The target is a monooxygenase from Pseudomonadota, possibly a single domain of it.

Target sequence: MSKKAFYVRHHAKPGKREEVKLIWEKYARAYVEGMKGQIYYVYGFDDTDPDVIIAYQLSDGEATSEDFVKQPWFADYQRETAALLAAPSELRSITPQWIKGDTV

Starting nanobody (VHH), numbered sequentially rather than by an antibody scheme: QVQLAESGGGLVQPGGSLRLSCSASGGTISFYGMGWYRQAPGKQRELVASIFMLGSGSTNYADSVKGRFTISRDNVEKRVYLEMNNLKPEDTAVYYCNAKALFTEYWGQGTQVTVSS

Predicted complex (target, then binder):
């Protein structure tokens, strides 16, 4: 009911997808692992487009992307990632209508 | 191809009010933040007000405008508004809309606000 999902899509420069992942691991992974209210988080490579990463997460509504962009490492993460992208990343906020396994 | 369009600027007397509007078009990118900056002649561009476009929509204001300006948002239409009340000559500037995507920023062309007696 108060749950929120977020979708992020990165389009890396040719041959740079692994480096985009390494930058995420360098700055963001520990924060994500420690995030409270997060039900799941998937960071994945697109199987069809070798330059694309998709990350998808579901949260109880207490996790906020506001806290993520306010982290002291965010500016460095932002700068290093932007240098490796071929196009602006997509970010979508999603209000779930149904979640398998959710009894309420 | 994201484009930001500002409107609502103009000439107003001290103590008057204006409402600026900014809309984003082109593309499917969601912004985590939007806001207004201003630049007077010979000065650096400065933050006026910003609003987070996700979650609770927390706001931030420059000290010089607190209590006089109010920022608000429309997440569905990707719009922000700046209600400017009790305007002063020092508020005279070009006002720029700003939108922050995760790894890039977008700027509007600016709209002139002039406060003169």
């Amino acid at each position: 009911m108060s749950k929120k999902a977020f979708y992020v899509r990165h389009h890396a420069k040719p041959g740079k997808r692994e480096e985009v992942k390494l930058i995420w691991e360098k700055y963001a992974r520990a924060y994500v692992e420690g995030m409270k209210g997060q039900i799941y988080y998937v960071y994945g490579f697109d199987d069809t487009d070798p330059d694309v990463i998709i990350a998808y997460q579901l949260s109880d509504g207490e996790a906020t992307s506001e806290d993520f962009v306010k982290q002291p490492w965010f500016a460095d993460y932002q700068r290093e990632t932007a240098a490796l992208l071929a196009a602006p990343s997509e970010l979508r906020s999603i209000t779930p209508q149904w979640i398998k396994g959710d009894t309420v | 191809q994201v484009q930001l369009a500002e409107s609502g600027g103009g000439l107003v007397q001290p103590g008057g009010s204006l409402r600026l509007s900014c809309s984003a078009s082109g593309g499917t990118i969601s912004f985590y933040g939007m806001g207004w900056y201003r630049q007077a002649p010979g000065k650096q561009r400065e933050l006026v007000a910003s609003i987070f476009m996700l979650g609770s929509g927390s706001t931030n204001y420059a000290d010089s405008v607190k209590g006089r300006f109010t920022i608000s948002r429309d997440n569905v239409e990707k719009r922000v508004y700046l209600e400017m009340n009790n305007l002063k000559p020092e508020d005279t500037a070009v006002y720029y809309c700003n939108a922050k995507a995760l790894f890039t920023e977008y700027w509007g062309q600016g709209t002139q606000v002039t406060v003169s007696s």

Nothing here rests on measurement: every structure and every effect on binding is predicted.

The first candidate is A101L, in CDR3, where the binder's Ala101 only grazes the target's Gln78. Applied to the template, which is the best design so far, A101L is predicted to be binding-neutral. The leucine reaches the target's Pro88, but the binder's Ile29 loses its hold on that same proline, so one nonpolar contact seems to replace another. The mutation is not kept.

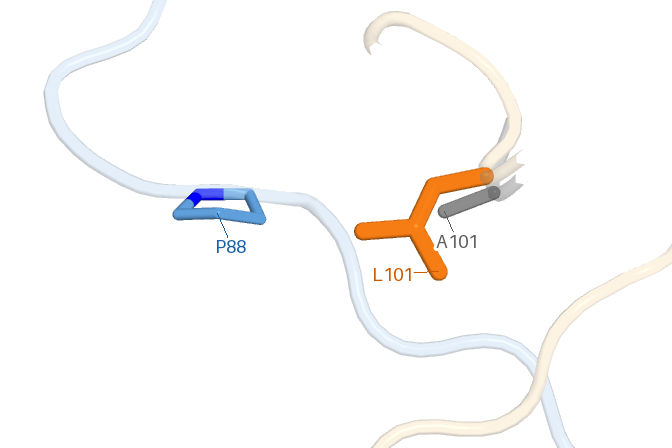
A101L beside the target's Pro88, with the old side chain gray, the new one orange and target residues blue. Throughout, dashed lines are the polar contacts of just the one model drawn; the text follows the consensus of the predictions, so the two can differ.

Y32M replaces a CDR1 tyrosine that rests against Val69, in a helix of the target. For the Y32M variant, predicted binding deteriorates. The binder can no longer be placed reliably, so its new contacts are unknown. A flexible methionine may be a poor substitute for the broad, rigid ring. The template keeps Tyr32.

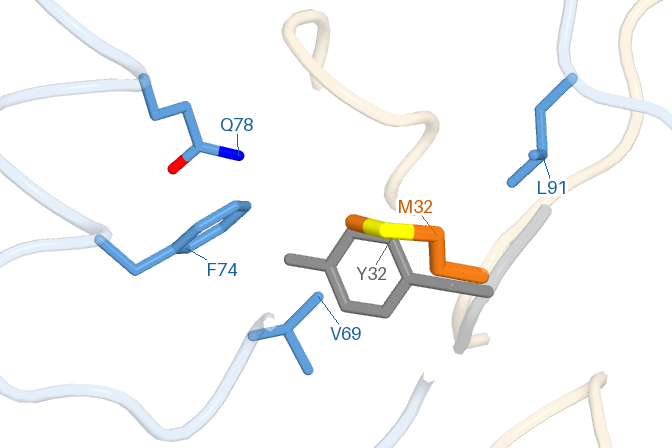
Y32M with the target's Val69, Phe74, Gln78 and Leu91.

Y32H/L54I/L102F/T104L spans all three CDRs. In the template, Tyr32 meets the target's Val69, Leu54 brushes Phe6, Ser65, Leu91 and Ser93, and Thr104 lies on Pro88. The binder's Leu102 contacts Phe74 and hydrogen-bonds to Gln78 through its backbone. In terms of predicted binding, the combination makes the binder far inferior to the template. No trustworthy complex emerges, and the loss cannot be assigned to any one mutation.

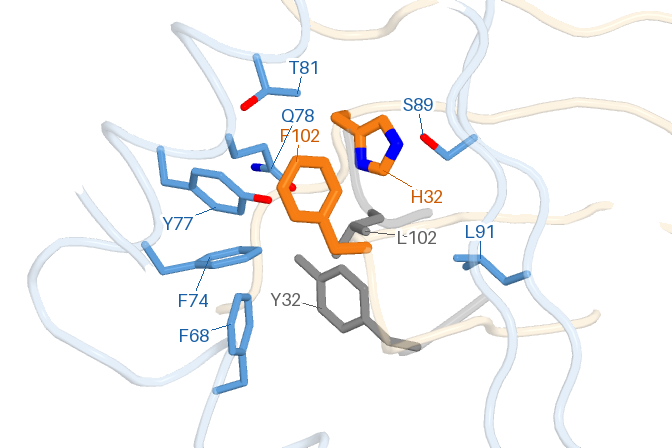
L102F and Y32H with target residues including Phe68, Phe74, Gln78 and Leu91.

L54K changes the CDR2 leucine that lightly contacts the target's Phe6, Ser65, Leu91 and Ser93. On this prediction, L54K would make binding much weaker. The model finds no dependable arrangement for the pair. Light as the leucine's contacts are, they involve a partly hydrophobic patch, where a charged amine would probably shed water without finding a partner. Leu54 stays.

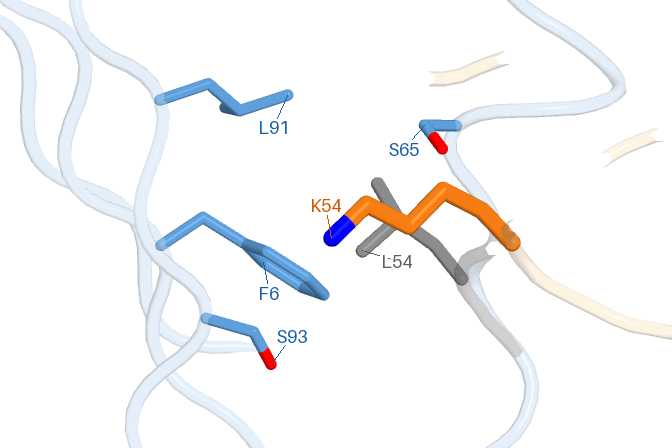
L54K with the target's Phe6, Ser65, Leu91 and Ser93.

F103V alters the CDR3 phenylalanine that nestles among the target's His10, Tyr77, Gln78, Thr81, Ala82, Leu85 and Ser89. The computed verdict on F103V is probably a loss in affinity. Valine still meets Gln78, Thr81 and Ala82 on the helix but falls short of the others. It likely leaves much of a ring-sized pocket empty, and the template is unchanged.

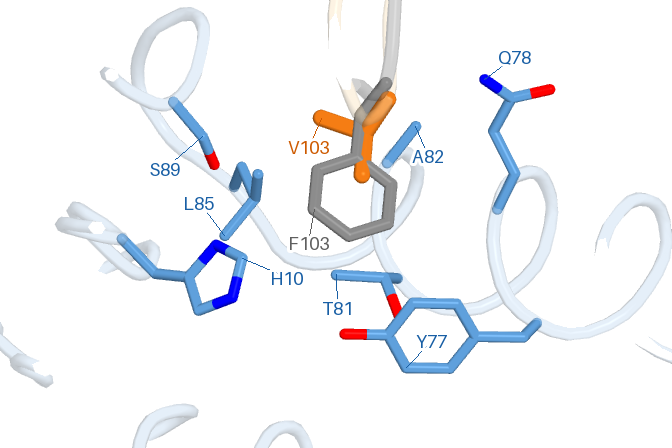
F103V with target residues including His10, Tyr77, Thr81 and Leu85.

I29L/Y32F/L102V makes conservative swaps at Ile29, which lies against the target's Pro88, at Tyr32, against Val69, and at Leu102, which contacts Phe74 and Gln78. Applied to the template, the set is predicted to disfavor binding strongly. The binder's position becomes uncertain. Side-chain shape may matter as much as hydrophobicity here, though the three effects cannot be separated.

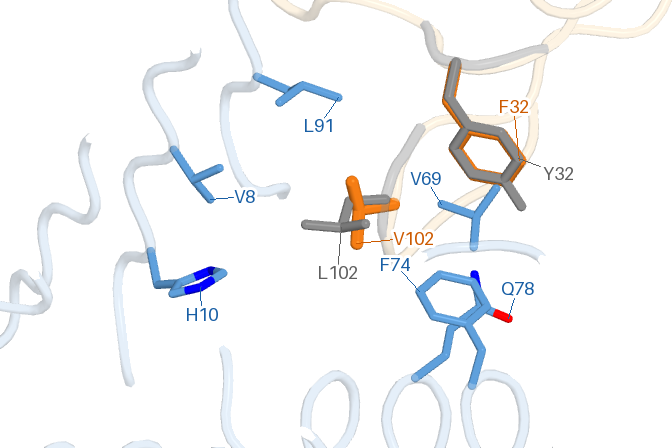
L102V and Y32F with target residues including Val8, Val69, Phe74 and Leu91.

S30G removes a CDR1 side chain that touches the target's Leu91 and hydrogen-bonds to its backbone. For the S30G variant, predicted binding improves. Glycine itself makes little contact, but the neighboring Ile29 now forms a backbone-to-backbone hydrogen bond with Leu91. Giving up the serine's bond presumably lets the loop pair directly with the edge of the target's strand. This candidate becomes the template.

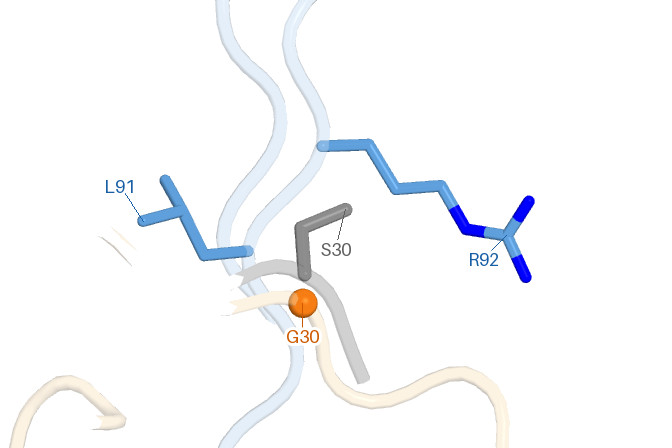
S30G with the target's Leu91 and Arg92.

Next is T28D/F52L/G55K/L102F. In the current template, Thr28 hydrogen-bonds to the target's Arg92, Phe52 covers Ser65, Glu66 and Val69, and Gly55 skims Glu62. The binder's Leu102 lies against Val8 and Leu91, with its backbone bonded to Gln78. These mutations presumably make the binder far inferior to the template in modelled binding. No credible complex results, although the new charges look complementary to Arg92 and Glu62. Losing the ring at 52 or crowding position 102 could be responsible, but neither is tested alone.

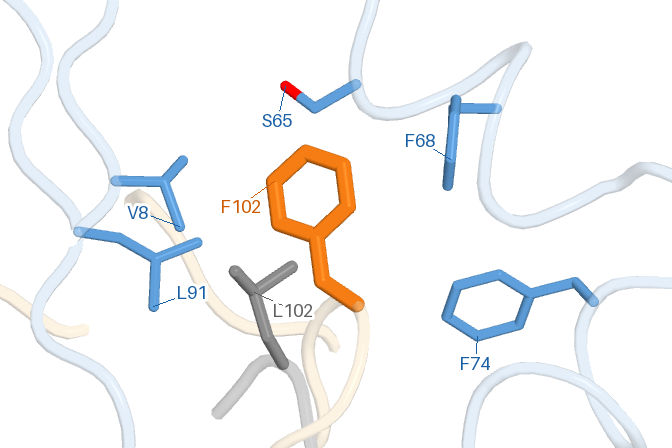
L102F with the target's Val8, Ser65, Phe68, Phe74 and Leu91.

T28R/Y32I/L102M again changes Thr28, bonded to the target's Arg92, and Leu102, against Val8 and Leu91. It also replaces Tyr32, which now contacts Val69 and Phe74 and hydrogen-bonds to Gln78. On this prediction, the trio would make binding weaker. Arg28 contacts Arg92 and bonds to it through the backbone, but brings like charges together. Ile32 retains only Val69, while Met102 keeps Val8 and the Gln78 bond but loses Leu91. CDR2 shifts along the target's helix, and Ile29 loses its bond to Leu91. Repulsion and lost contacts may both contribute, and the set is dropped.

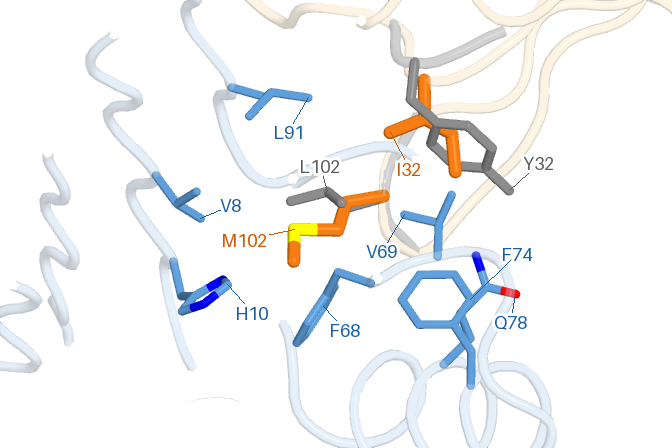
L102M and Y32I with target residues including Val8, Val69, Phe74 and Gln78.

I29V shortens the residue that leans on the target's Pro88 and pairs with the backbone of Leu91. The computed reading of I29V is probably no real difference in affinity. Valine preserves the proline contact, though the backbone bond disappears. That bond alone is therefore unlikely to be the whole explanation for the gain from S30G. The template retains Ile29.

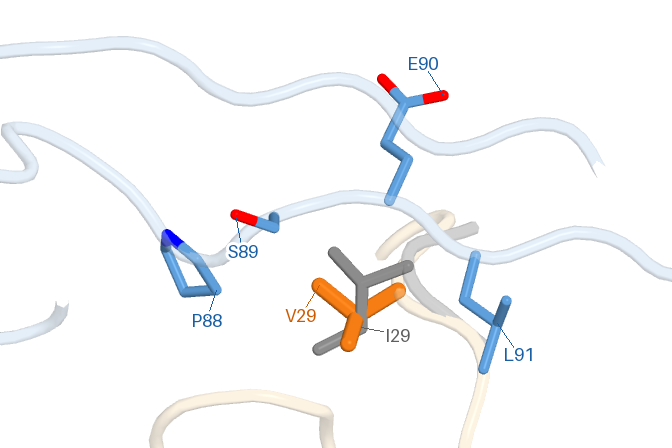
I29V with the target's Pro88, Ser89, Glu90 and Leu91.

L54N returns to the CDR2 leucine, which in this template sits against the target's Phe6. Applied to the template, L54N is expected to disfavor binding heavily. No reliable binding mode is found. Asparagine is close to leucine in size and uncharged, so together with L54K this suggests that the site needs a nonpolar side chain.

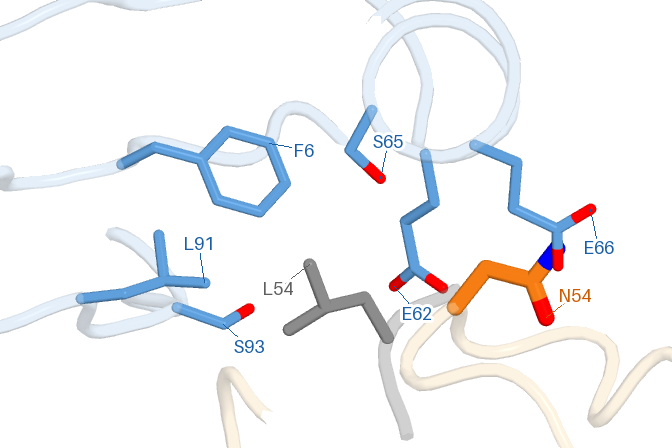
L54N laid onto the template's pose, with target residues including Phe6, Ser65 and Leu91.

Y106W enlarges a CDR3 residue that just reaches the target's Pro88. For the Y106W variant, predicted binding persists essentially unchanged. The indole settles against the proline, and the binder's Ser58 gains a backbone hydrogen bond to the target's Glu66. The larger ring evidently fits, but these additions bring no clear benefit and the candidate is not adopted.

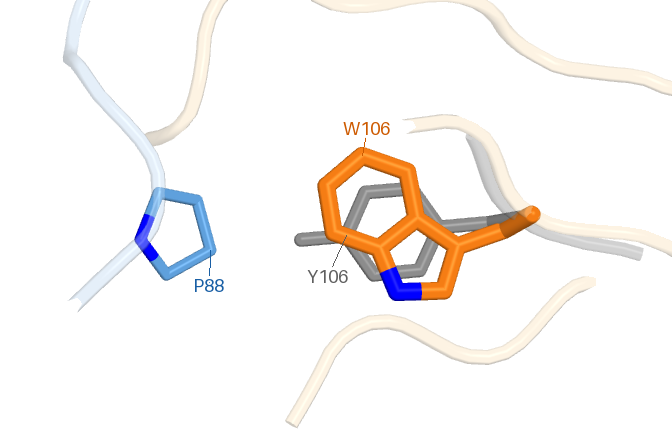
Y106W with the target's Pro88.

Y32K puts lysine in place of the tyrosine that contacts the target's Val69 and Phe74 and hydrogen-bonds to Gln78. In terms of predicted binding, Y32K makes the binder far inferior to the template. Lysine keeps Val69 and a bond to Gln78 but misses Phe74. CDR2 rearranges its contacts, and in CDR3 Leu102 loses its bond to Gln78 and Phe103 its contact with Ala82. As with methionine, a flexible chain seems unable to replace the ring, which may help brace the neighboring loops.

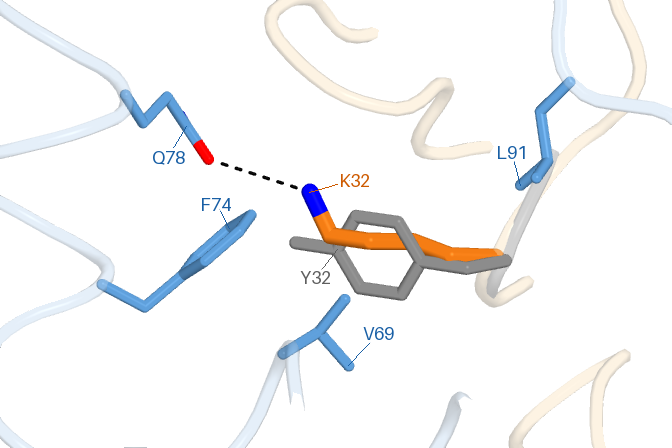
Y32K with the target's Val69, Phe74, Gln78 and Leu91.

F103Y adds a hydroxyl to the ring held in the target's pocket between His10, Ser89 and the Tyr77 to Leu85 stretch. On this prediction, F103Y would make binding much weaker. Tyrosine keeps all the pocket contacts and adds a hydrogen bond to Tyr77. CDR1 gains contacts with the target's Ser89 and Glu90 but loses the bond from Ile29 to Leu91. These changes do not explain so large a drop, though burying a hydroxyl in a snug pocket may cost more than its bond repays. Phe103 stays.

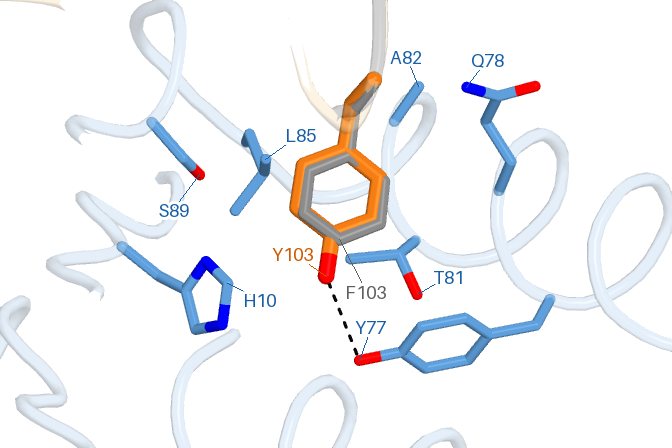
F103Y with target residues including His10, Tyr77, Leu85 and Ser89.

G30Y/Y32V/G55K/G57N replaces three glycines, which lie marginally against the target's Leu91, Glu62 and Glu66 respectively, along with Tyr32 and its contacts to Val69, Phe74 and Gln78. The computed verdict is probably a large loss in affinity. The complex cannot be modelled with any certainty. Removal of Tyr32 is a plausible cause given the single mutations there, but the glycine replacements cannot be judged separately.

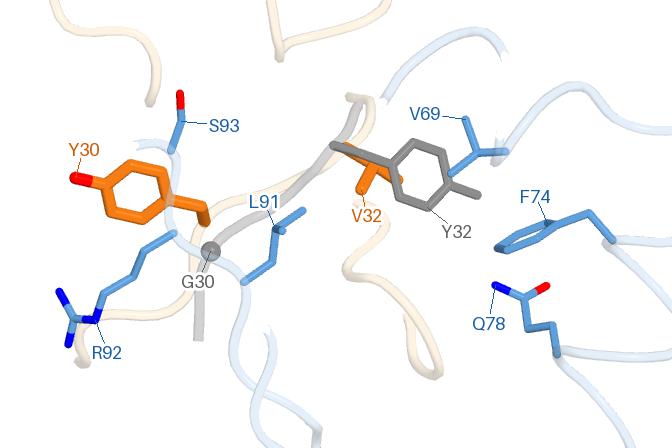
Y32V and G30Y with target residues including Val69, Phe74, Leu91 and Arg92.

F31L/Y32M/S56Y changes Tyr32 together with Phe31, which brushes the target's Leu91, and Ser56, at the fringe of Glu62 and Glu66. Applied to the template, this combination is predicted to disfavor binding sharply. The binder finds no well-defined position. Y32M was already unfavorable alone in the starting design, and its companions fail to rescue it.

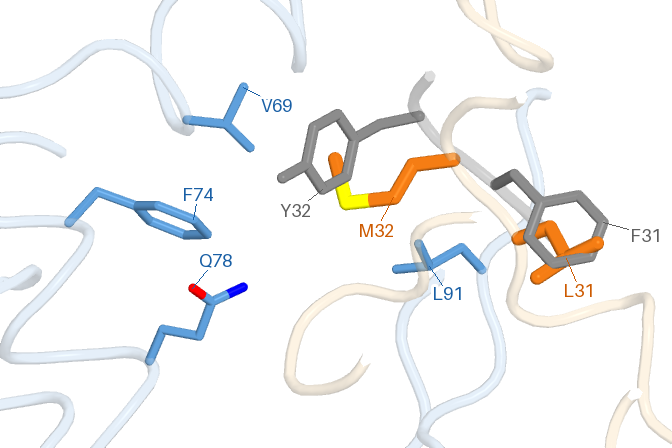
Y32M and F31L with the target's Val69, Phe74, Gln78 and Leu91.

G30Y/A101G/T104N/Y106W changes four residues with only faint contacts: Gly30 with the target's Leu91, Ala101 with Gln78, and Thr104 and Tyr106 with Pro88. For this variant, predicted binding improves. Tyr30 spreads over Pro88, Ser89 and Glu90, Asn104 and Trp106 both close on Pro88, and Gly101 remains marginal. Elsewhere, Leu54 gains the target's Leu91 and Ser58 a backbone bond to Glu66, while Ile29 leaves Pro88, Tyr32 leaves Phe74 and Leu102 leaves Val8. Fuller burial of the proline, whose ring suits aromatic partners, may explain the gain. Y106W was neutral alone and the others are not isolated, so credit goes to the set, which becomes the template.

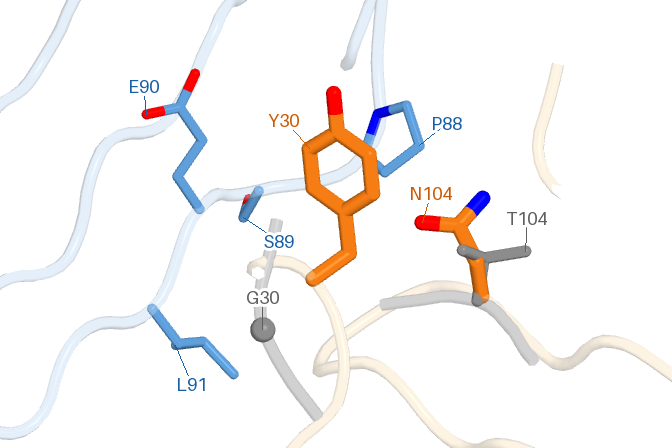
G30Y and T104N with the target's Pro88, Ser89, Glu90 and Leu91.

Y32R/G57L/L102R/F103V replaces Tyr32, against the target's Val69, and Gly57, near Glu66. It also changes Leu102, now against Phe74 and Leu91 and still bonded to Gln78, and the pocket-filling Phe103. In modelled binding, the set presumably makes the binder far inferior to the template. No convincing placement is obtained. Two arginines facing hydrophobic surface and an underfilled pocket are all plausible liabilities.

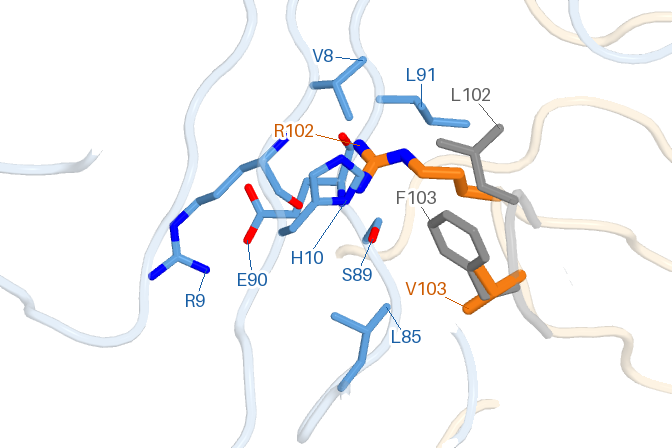
F103V and L102R laid onto the template's pose, with target residues including Val8, His10, Leu85 and Leu91.

T28W/M53L/G57S changes Thr28 and Met53, which have no persistent target contact in this template, and Gly57, which skims the target's Glu66. On this prediction, the trio would make binding stronger. None of the new side chains contacts the target steadily. Instead, the binder's Leu54 gains Arg92 and Gly55 forms a backbone hydrogen bond to Ser93, while Tyr30 loses Ser89, Phe52 loses Val69 and Ser58 loses its backbone bond to Glu66. The effect seems indirect, perhaps a settling of CDR2 toward the target's strand, and no single mutation can be credited. All three are kept.

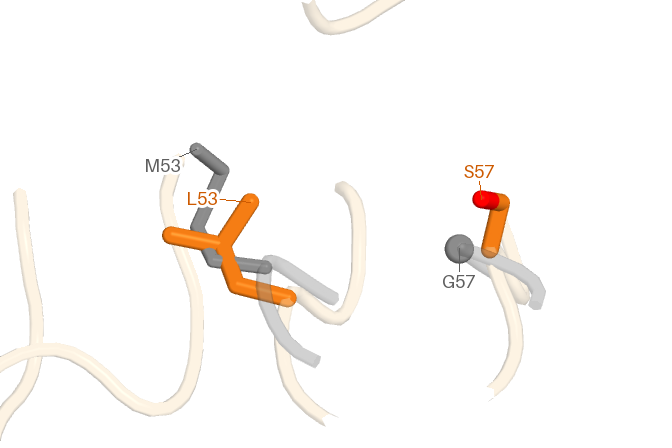
G57S and M53L, with no target residue close enough to be drawn.

This last template is the best design overall. It carries T28W/S30Y/M53L/G57S/A101G/T104N/Y106W, has a confidently modelled interface and is predicted to bind far better than the starting nanobody.

Final sequence: QVQLAESGGGLVQPGGSLRLSCSASGGWIYFYGMGWYRQAPGKQRELVASIFLLGSSSTNYADSVKGRFTISRDNVEKRVYLEMNNLKPEDTAVYYCNAKGLFNEWWGQGTQVTVSS

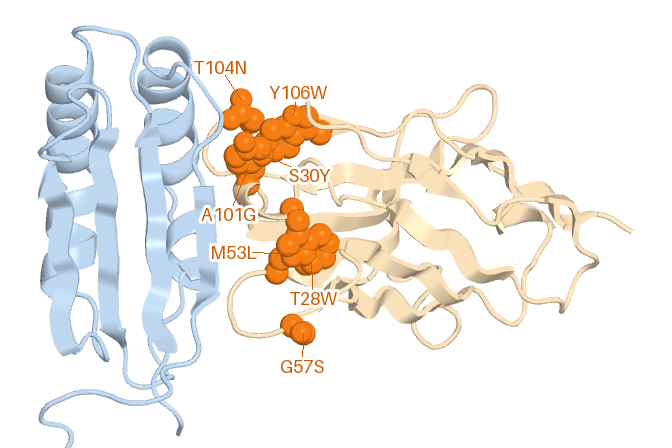
The final complex, with the target pale blue, the binder pale orange and side chains that differ from the start as orange spheres.

The predictions favor a binder that keeps three anchors. Phe103 fills the target's pocket around His10, Tyr77, Thr81 and Leu85, where valine appears too small and tyrosine too polar or too long. Tyr32 presents a ring to the target's Val69, and every candidate replacing it fares worse. Leu54 offers a nonpolar side chain to the target's Leu91 to Ser93 strand, where lysine and asparagine are both strongly disfavored. Supporting these, Leu102 contacts the target's Phe74 and Leu91 and bonds to Gln78, while Phe52 and Ser58 hold the helix at Ser65 and Glu66. Leu102 and Phe52 were changed only in combinations, so the case for them is less direct.

The predicted gains come from around these anchors: replacing Ser30, surrounding the target's Pro88 with Tyr30, Asn104 and Trp106, and adjusting loop residues that have little contact of their own. The favored design also makes backbone hydrogen bonds from Ile29 and Gly55 to the target's strand. The predictions argue against charge or polarity at the hydrophobic sites, against smaller or more flexible substitutes for the anchoring rings, and against assuming that an extra contact or hydrogen bond is an improvement in itself.